# Editing a nanobody against a bacterial YkgJ family cysteine cluster protein

We begin with a nanobody of 123 residues, modelled with its CDR2 and CDR3 loops resting on helices and a neighbouring loop of our target, a bacterial YkgJ family cysteine cluster protein.

Here is the target: MNTFPCTVCGACCKSINGIKELQNFNKNGICVHLKEDNTCAIYDTRPMICKIDEIYQKYFSQYYKKNDFYNENIKICNELQKKFKLNKKFRIKLIKEI

And here is the starting design: DVQLVESGGGLVQPGGSLRLSCAASGFTSSIKSMGWFRQAPGKEREFIGGINLLTGSTYYAVSVKGRFTISRDNSKNTLYLQMNSLRPEDTAVYYCAASLWPLAVKPEWFDYWGQGTLVTVSS

Predicted complex (target, then binder):
Amino acid sequence: MNTFPCTVCGACCKSINGIKELQNFNKNGICVHLKEDNTCAIYDTRPMICKIDEIYQKYFSQYYKKNDFYNENIKICNELQKKFKLNKKFRIKLIKEI
Amino acid sequence: DVQLVESGGGLVQPGGSLRLSCAASGFTSSIKSMGWFRQAPGKEREFIGGINLLTGSTYYAVSVKGRFTISRDNSKNTLYLQMNSLRPEDTAVYYCAASLWPLAVKPEWFDYWGQGTLVTVSS
């Protein structure tokens, strides 16, 4: 799979407490660039920590195959969605390998 | 505040095994991941492996993969590092670290650190 299958649920942008790279964007745990439709106001100029493919290539490619990294992040997304009690329609299906 | 205390370091012969423990205490409910670093004399801290506490998945640096295993005991807030097939190049001070982020591999992504425990692999 070439891109992360984000469902635009907004949960990660509401969970930025403790992320030092996003400290200047943090208002009570919620990113100030998160729009009401759960999209990012600065999507194309996001910090690297927000860009899953750049993070993979720079920091995680020695630890995971790309689809395994995506699946780990899918599990994190789904757990955050459960904590925020979001509609199940936002859940992301794990990527199967053949 | 979170406090981390490592134990289990010591002298071991090449090919031997050693198990390190990291006891976590304090306000640990915010911790999303934990990991092990090591620092040999004159070198920078090296990330050797971690665990995502949200998913339970472990991940390892290539230099230790297959030889080291991370596990935890949730009832005791304790992280373990089982080290097998030890080599002289594994000699270092080993640090336990904890992060508020569920996937962390760089030192600056970790918010809490132990004081370290020395492992010496030598004849």
């Amino acid at each position: 799979m070439n891109t992360f299958p984000c469902t635009v649920c907004g949960a990660c942008c509401k969970s930025i407490n403790g992320i030092k790279e996003l400290q200047n964007f943090n208002k009570n745990g919620i990113c100030v660039h998160l729009k009401e439709d759960n999209t990012c106001a600065i999507y194309d100029t996001r910090p690297m920590i927000c860009k899953i493919d750049e993070i993979y290539q720079k920091y995680f490619s020695q630890y995971y195959k790309k689809n395994d990294f995506y699946n780990e992040n899918i599990k994190i997304c789904n757990e955050l969605q459960k904590k925020f009690k979001l509609n199940k329609k936002f859940r992301i299906k794990l990527i199967k390998e053949i | 505040d979170v406090q981390l205390v490592e134990s289990g370091g010591g002298l071991v012969q090449p090919g031997g095994s050693l198990r390190l423990s990291c006891a976590a205490s304090g306000f640990t409910s915010s911790i999303k991941s934990m990991g092990w670093f090591r620092q040999a004399p004159g070198k920078e801290r090296e990330f050797i492996g971690g665990i995502n506490l949200l998913t339970g998945s472990t991940y390892y640096a290539v230099s230790v993969k297959g030889r080291f295993t991370i596990s935890r005991d949730n009832s005791k807030n304790t992280l373990y590092l089982q080290m097998n097939s030890l080599r002289p190049e594994d000699t270092a001070v080993y640090y336990c670290a904890a992060s508020l982020w569920p996937l962390a591999v760089k030192p600056e992504w970790f918010d809490y650190w132990g004081q370290g425990t020395l492992v010496t692999v030598s004849s």

Every structure and binding outcome you will meet is computed, not measured. Numbering is sequential along each chain and follows no antibody scheme.

In CDR3, Leu100 and Trp101 lie against the target's loop at Gly18 and Ile19. The binder's Leu103 sits among target Phe60, Phe69 and Ile76, and its Trp109 reaches target Glu21, Tyr59 and Phe60. In CDR2, Asn52, Thr55 and Ser57 gather around target Glu72. Each step edits the best design so far, which we call the parent.

## Step 1: Trp109Pro

The short version for Trp109Pro: much worse predicted binding. The tryptophan hydrogen-bonds to target Glu21 and leans on target Tyr59 and Phe60. With proline, the binder cannot be placed with confidence. Proline has neither an aromatic face nor a hydrogen-bond donor, and it may also bend CDR3.

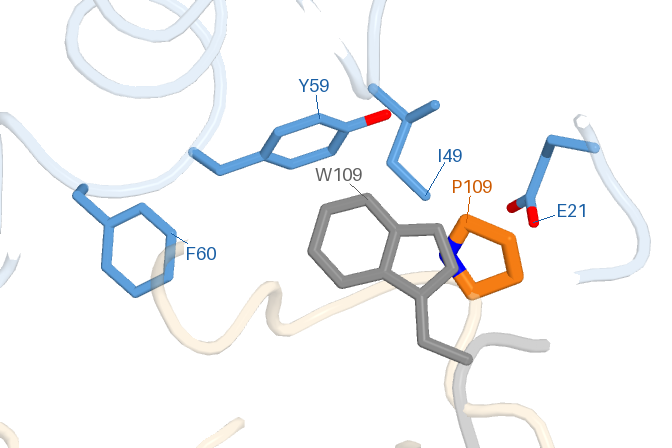
Trp109Pro near target Glu21, Tyr59 and Phe60, with the old side chain gray, the new one orange and the target's residues blue. In every panel, a dashed line is a polar contact in that particular model; the text counts only contacts that most of the models share.

## Step 2: Trp101Met + Leu103His + Ala104Phe

For Trp101Met + Leu103His + Ala104Phe, the model expects binding to fall sharply. In the parent, Trp101 meets target Ile19, Leu103 occupies a hydrophobic patch, and Ala104 grazes target Phe60. The variant yields no reliable complex. Polar histidine or bulky phenylalanine could be responsible, but we cannot separate the three edits.

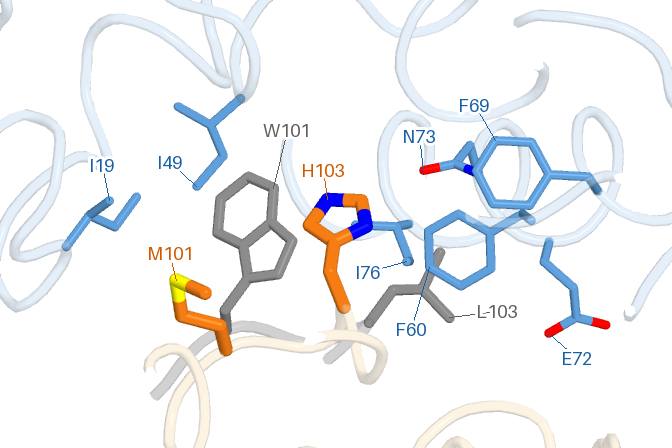
Leu103His and Trp101Met, with target Ile19, Phe60, Phe69 and Ile76.

## Step 3: Leu103Phe + Lys106Leu

We change the binder by Leu103Phe + Lys106Leu, and predicted binding is impaired. Phe103 keeps leucine's partners and adds target Glu72 and Asn73, while Leu106 stays on target Tyr59. However, the binder's Asn52 loses its hydrogen bond to target Glu72. Perhaps the ring crowds that site, though either edit could carry the cost.

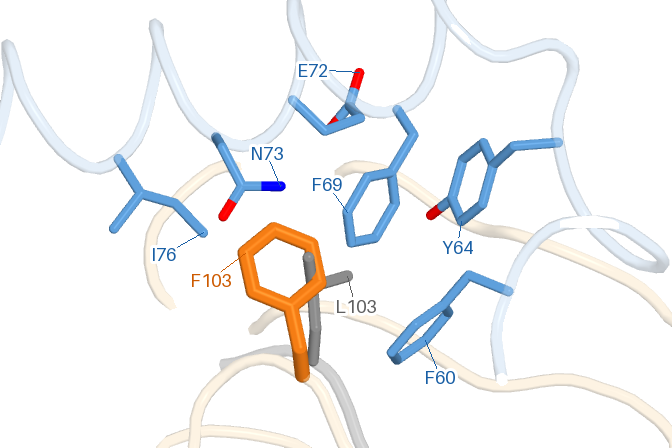
Leu103Phe among target Phe60, Phe69, Glu72, Asn73 and Ile76.

## Step 4: Trp109Gln

The Trp109Gln variant's engagement with the target is predicted to fade. Glutamine still touches target Tyr59, but gives up target Phe60 and the hydrogen bond to target Glu21. In this pose, it seems unable to span the partners that tryptophan does.

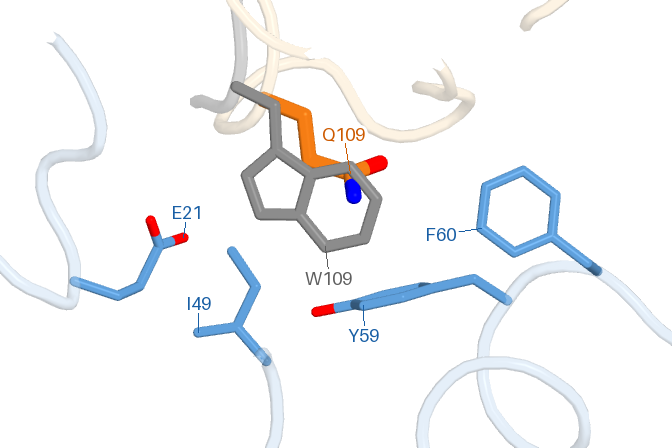
Trp109Gln beside target Glu21, Tyr59 and Phe60.

## Step 5: Leu103Val

With Leu103Val in place, predicted binding is far weaker than the parent's. Leucine reaches target Phe60, Phe69 and Ile76, whereas the valine variant finds no dependable position. Valine is shorter and branches closer to the backbone, so being hydrophobic is apparently not enough here.

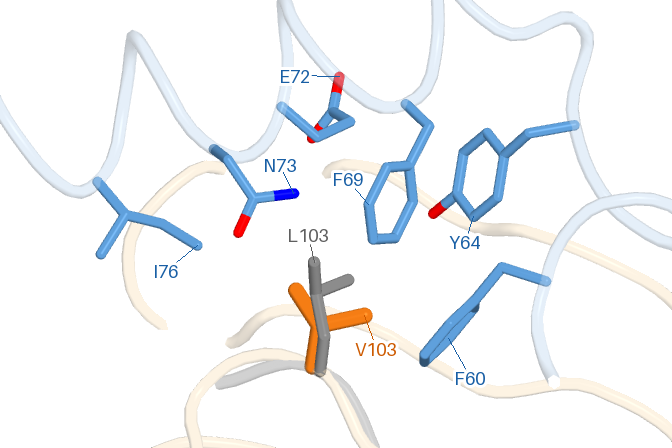
Leu103Val facing target Phe60, Phe69 and Ile76.

## Step 6: Leu100Lys + Trp109Phe

In brief, Leu100Lys + Trp109Phe is predicted to bind much worse. Lysine brings a charge to where leucine meets target Gly18, and phenylalanine lacks the ring NH that tryptophan offers target Glu21. Either could matter, and the complex is too uncertain to show new contacts.

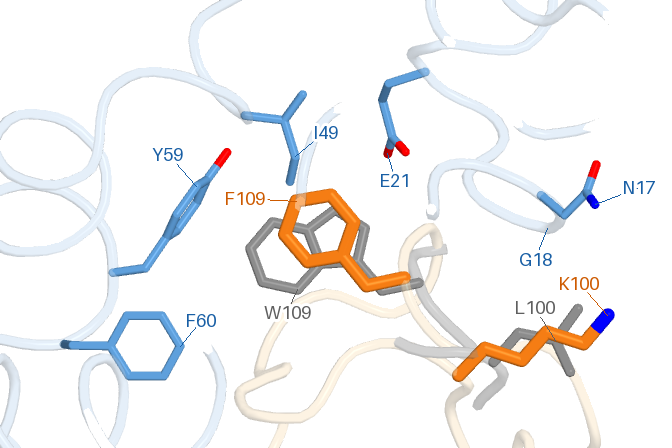
Trp109Phe and Leu100Lys, with target Gly18, Glu21, Tyr59 and Phe60.

## Step 7: Thr55Asn

For Thr55Asn, binding is expected to drop steeply. Threonine hydrogen-bonds to target Glu72 and nestles against it and target Lys75. Asparagine can also donate a hydrogen bond, yet no convincing pose emerges, which suggests that threonine's compact, branched shape matters.

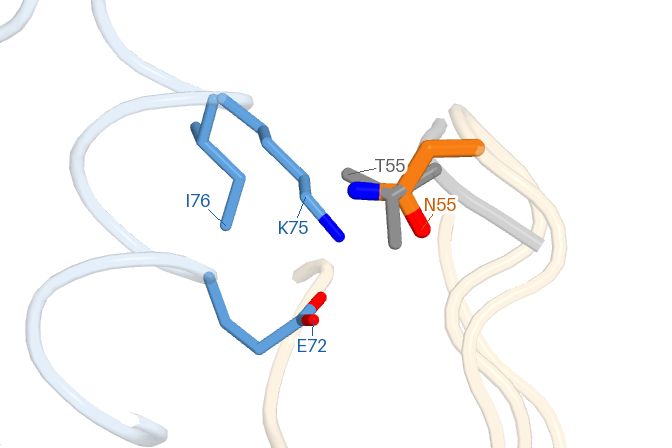
Thr55Asn next to target Glu72, Lys75 and Ile76.

## Step 8: Trp109Met

The binder takes Trp109Met, and what follows is a predicted decline in binding. Methionine keeps contact with target Tyr59 and Phe60 but makes no hydrogen bond to target Glu21, and the binder's Thr55 loses its packing against target Glu72. A greasy side chain seems to replace only part of tryptophan's role.

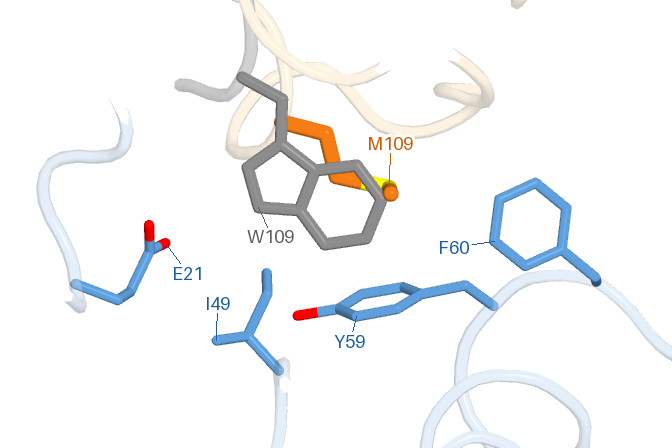
Trp109Met with target Glu21, Tyr59 and Phe60.

## Step 9: Ser57Glu

The Ser57Glu variant's hold on the target is expected to weaken. Serine lies against target Glu72, so glutamate would bring two negative charges together. Repulsion is a reasonable guess, though we have no trustworthy pose to check. The starting design is still our parent.

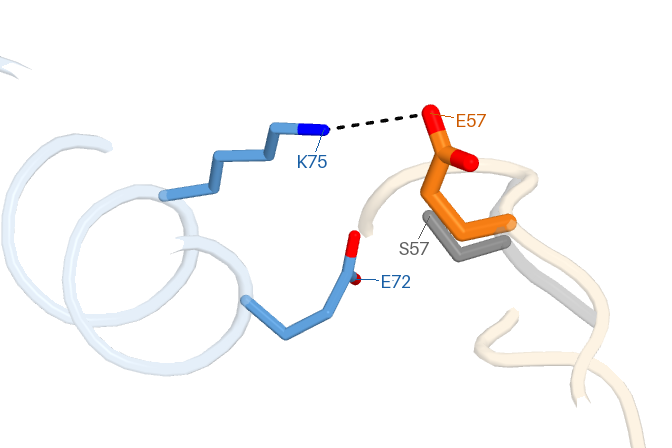
Ser57Glu near target Glu72 and Lys75.

## Step 10: Lys106Pro + Tyr112Arg

With Lys106Pro + Tyr112Arg in place, predicted binding is stronger, and this becomes the parent. Where lysine touches only target Tyr59, proline adds target Ile55 and Phe60. Arg112 hydrogen-bonds to the backbone of target Gly18, whereas the tyrosine has no steady partner.

The whole pose also shifts. The binder's Leu54 gains target Glu79, its Tyr59 gains target Phe60, and its Trp101 gains target Leu22. In exchange, its Asn52 loses the bond to target Glu72, its Pro102 leaves target Ile76, and its Leu103 leaves target Phe60. Proline may stiffen CDR3 against a hydrophobic surface, but this step cannot credit either edit alone.

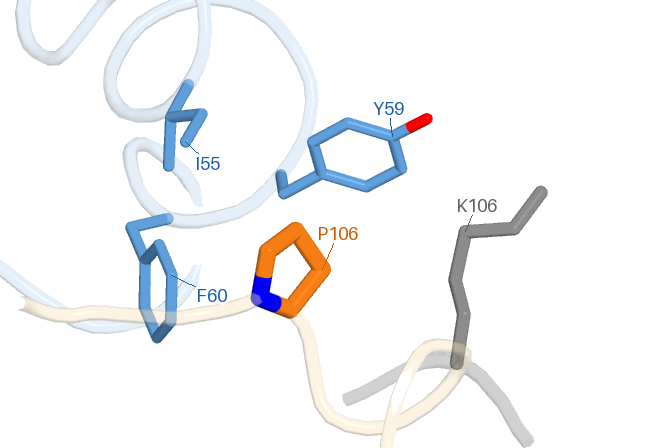
Lys106Pro with target Ile55, Tyr59 and Phe60, the old binder laid onto the new pose.

## Step 11: Leu100Lys

The short version for Leu100Lys: far worse predicted binding. Leucine only brushes target Gly18 and Ile19, and lysine settles against that glycine. Some contacts appear elsewhere, including a hydrogen bond from binder Glu108 to target Tyr59. But the binder's Phe47 leaves target Tyr63, its Leu54 leaves target Ile76, and its Thr55 loses the bond to target Glu72. The cost may lie in those distant changes.

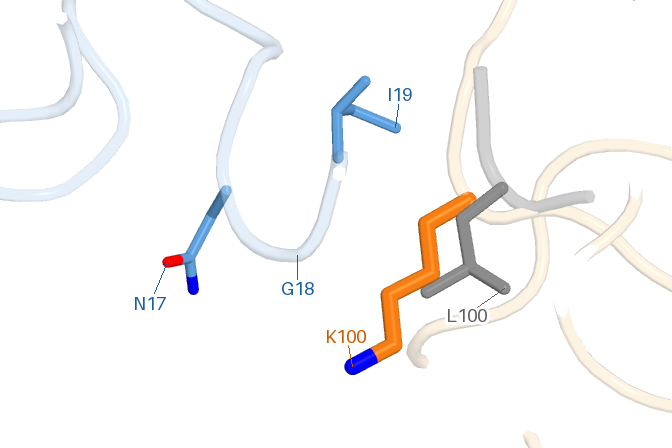
Leu100Lys beside target Asn17, Gly18 and Ile19.

## Step 12: Thr58Ile

For Thr58Ile, the model expects binding to fall. Threonine just skims target Tyr64, and isoleucine has no lasting contact. Next door, the binder's Ser57 switches its hydrogen bond from target Tyr64 to target Glu72, and its Thr55 stops packing against that glutamate. The effect looks indirect, perhaps through the shape of CDR2.

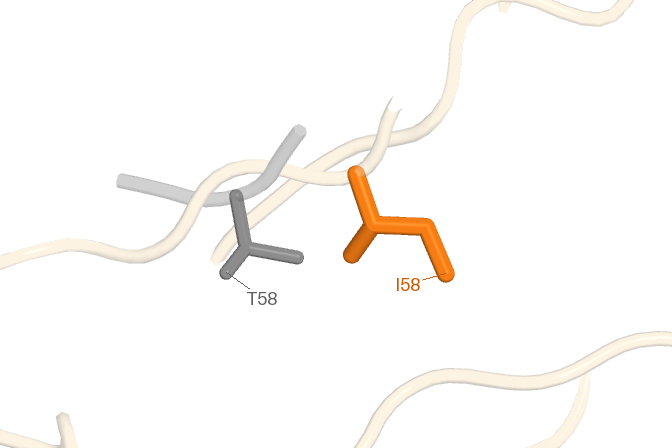
Thr58Ile, with no target residue close enough to be drawn.

## Step 13: Asn52Ser

We change the binder by Asn52Ser, and the computed result is weaker binding. Both side chains hardly reach target Ile76. Yet the binder's Leu54 loses target Glu79, and its Ser57 again loses the bond to target Tyr64. Asparagine may help hold its CDR2 neighbours in position.

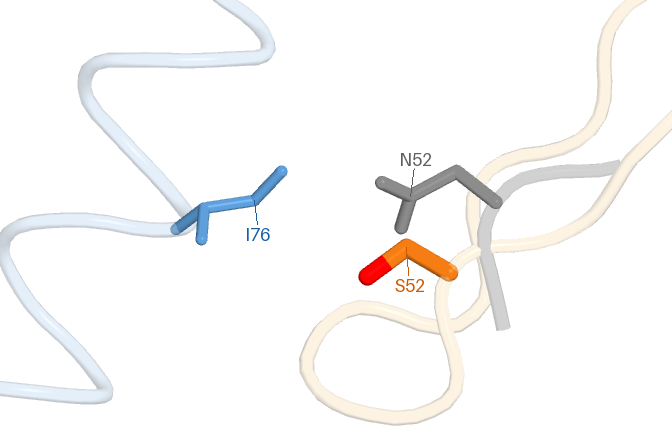
Asn52Ser near target Ile76.

## Step 14: Trp109Gln

The Trp109Gln variant's engagement is predicted to intensify, and we carry it forward. In the shifted pose, tryptophan lies on target Met48 and Ile49, while glutamine turns to target Glu21. The binder's Pro107 now packs against target Tyr59 and its Glu108 hydrogen-bonds to it, although its Pro106 gives up target Phe60.

Remember that this same edit lowers predicted binding in step 4. The likely difference is that tryptophan has since left its original partners, so a smaller, polar residue can let the loop settle at little cost.

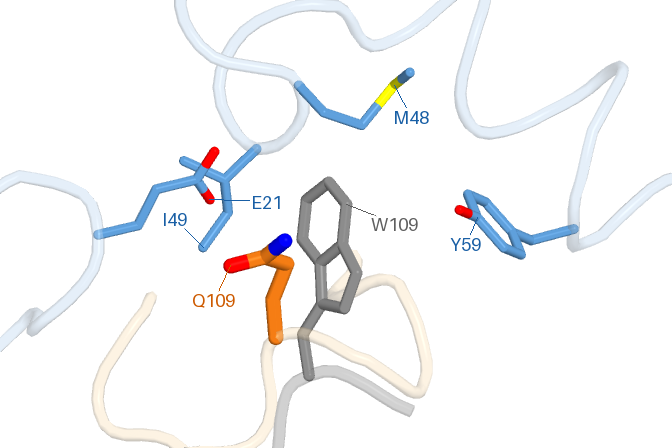
Trp109Gln among target Glu21, Met48, Ile49 and Tyr59.

## Step 15: Leu100Lys

With Leu100Lys in place, modelled binding is weaker than for this parent. Leucine and lysine both rest on target Gly18 and nothing else changes, so the contacts do not explain the result.

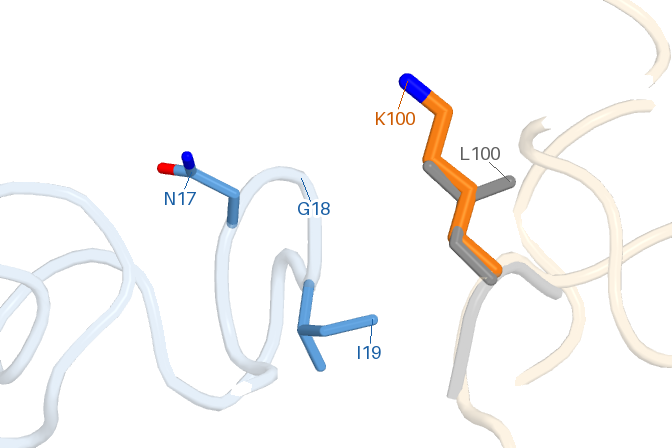
Leu100Lys alongside target Asn17, Gly18 and Ile19.

## Step 16: Leu53Ala + Leu54Val + Arg112Tyr

In brief, Leu53Ala + Leu54Val + Arg112Tyr is predicted to bind better, and it becomes the parent. Binder position 53 has no steady contact before or after. Val54 keeps target Ile76 and releases target Glu79. The restored Tyr112 bonds to the backbone of target Gly18, so that bond does not require arginine.

Nearby, the binder's Pro102 takes over target Cys12 from its Leu103, which gains target Cys77, and its Trp101 leaves target Ile16. Smaller CDR2 side chains may help CDR3 seat itself, but none of the edits is isolated.

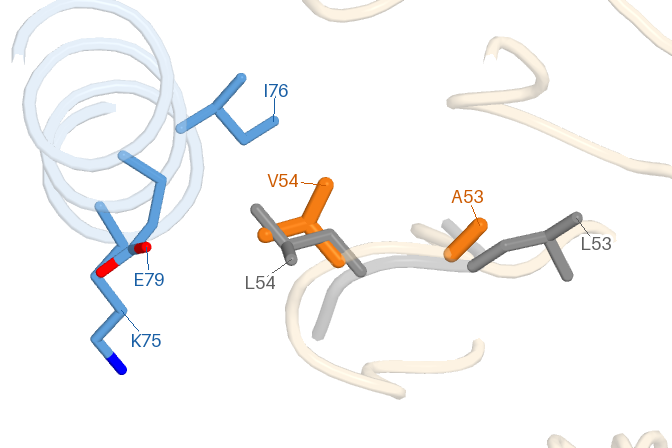
Leu54Val and Leu53Ala, with target Lys75, Ile76 and Glu79.

## Step 17: Trp101Ser + Pro102Leu + Leu103Tyr

For Trp101Ser + Pro102Leu + Leu103Tyr, binding is expected to fall a long way. By now Trp101 contacts target Cys12, Ile19, Leu22, Ile49 and Cys50, and hydrogen-bonds to the backbone of that Ile49. Serine retains only packing against target Ile49. Leu102 trades target Ser15 for Ile76, and Tyr103 abandons target Asn73, Ile76 and Cys77 for Ile52. Hydrogen bonds to target Tyr64 and Glu21 also vanish. Emptying the tryptophan's pocket is a plausible cause, though all three edits may contribute.

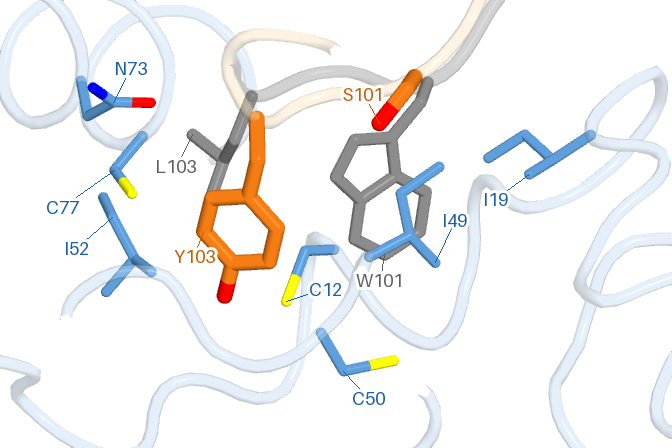
Trp101Ser and Leu103Tyr, with target Cys12, Ile19, Ile49, Ile52, Asn73 and Cys77.

## Step 18: Pro106Trp

The binder takes Pro106Trp, and what follows is a large predicted impairment. Proline fits against target Ile55 and Tyr59, while the tryptophan variant has no credible placement. The large ring may not fit, or the loop may need proline's rigidity.

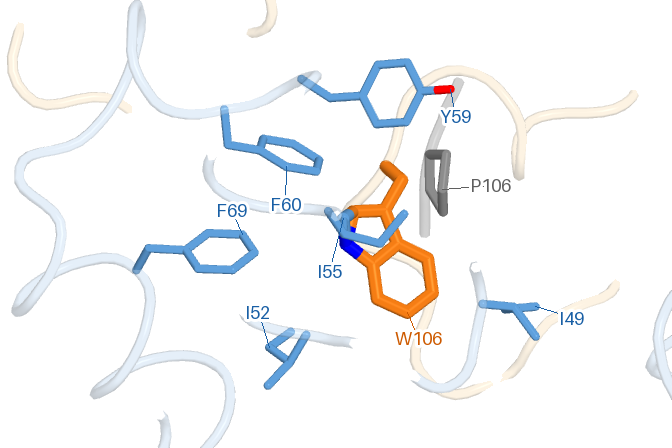
Pro106Trp near target Ile55, Tyr59 and Phe60.

## Step 19: Leu103Phe

The Leu103Phe variant's engagement is expected to fade. Phenylalanine keeps target Asn73, Ile76 and Cys77 and adds target Cys12 and Leu80, but the binder's Pro102 loses target Cys12, Ser15 and Leu80. The ring appears to gain its contacts by displacing a neighbour.

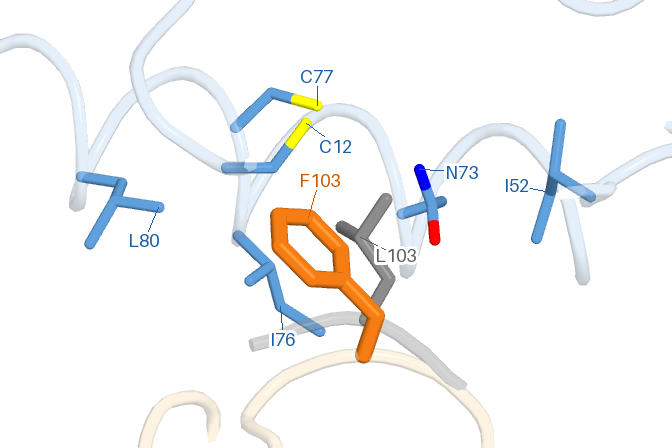
Leu103Phe among target Cys12, Asn73, Ile76, Cys77 and Leu80.

## The resulting design: Leu53Ala + Leu54Val + Lys106Pro + Trp109Gln

Our best design comes from step 16. It is predicted to bind far better than the start, with a confidently modelled interface.

Here is its sequence: DVQLVESGGGLVQPGGSLRLSCAASGFTSSIKSMGWFRQAPGKEREFIGGINAVTGSTYYAVSVKGRFTISRDNSKNTLYLQMNSLRPEDTAVYYCAASLWPLAVPPEQFDYWGQGTLVTVSS

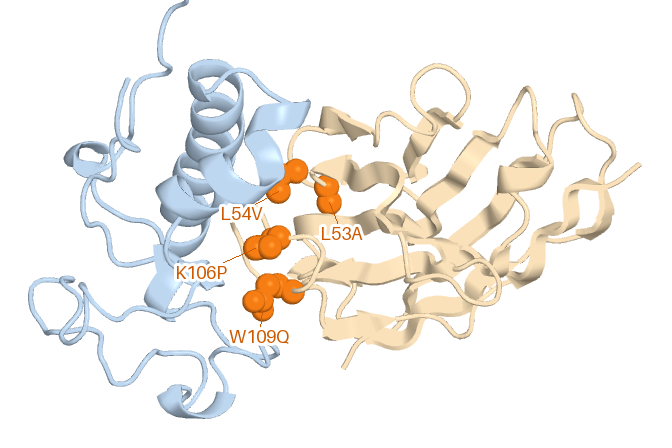
The whole final complex, target pale blue and binder pale orange, with side chains that differ from the start as orange spheres.

## What this target wants

The predictions favor a hydrophobic CDR3 tip of closely matched size. That means tryptophan at 101 for the pocket around target Ile49, proline at 102 against target Cys12 and Leu80, and leucine at 103 against target Ile76 and Cys77. Compact Pro106 then lies on target Ile55 and Tyr59. Around this core, the binder's Glu108, Gln109, Asp111 and Tyr112 hydrogen-bond respectively to target Tyr59, Glu21 and the backbones of Lys20 and Gly18.

In CDR2, they favor small hydroxyl-bearing residues, with Thr55 bonding to target Glu72 and Ser57 to target Tyr64. The binder's Asn52 and Val54 rest on target Ile76, and its aromatic Phe47 and Tyr59 cover target Tyr63.

They disfavor lysine at binder position 100, valine or phenylalanine at 103, tryptophan at 106 and glutamate at 57, along with the modest swaps tried at 52, 55 and 58. Position 109 depends on context: tryptophan is preferred in the starting pose and glutamine in the shifted one. When a pose moves, an edit you have rejected may deserve another look.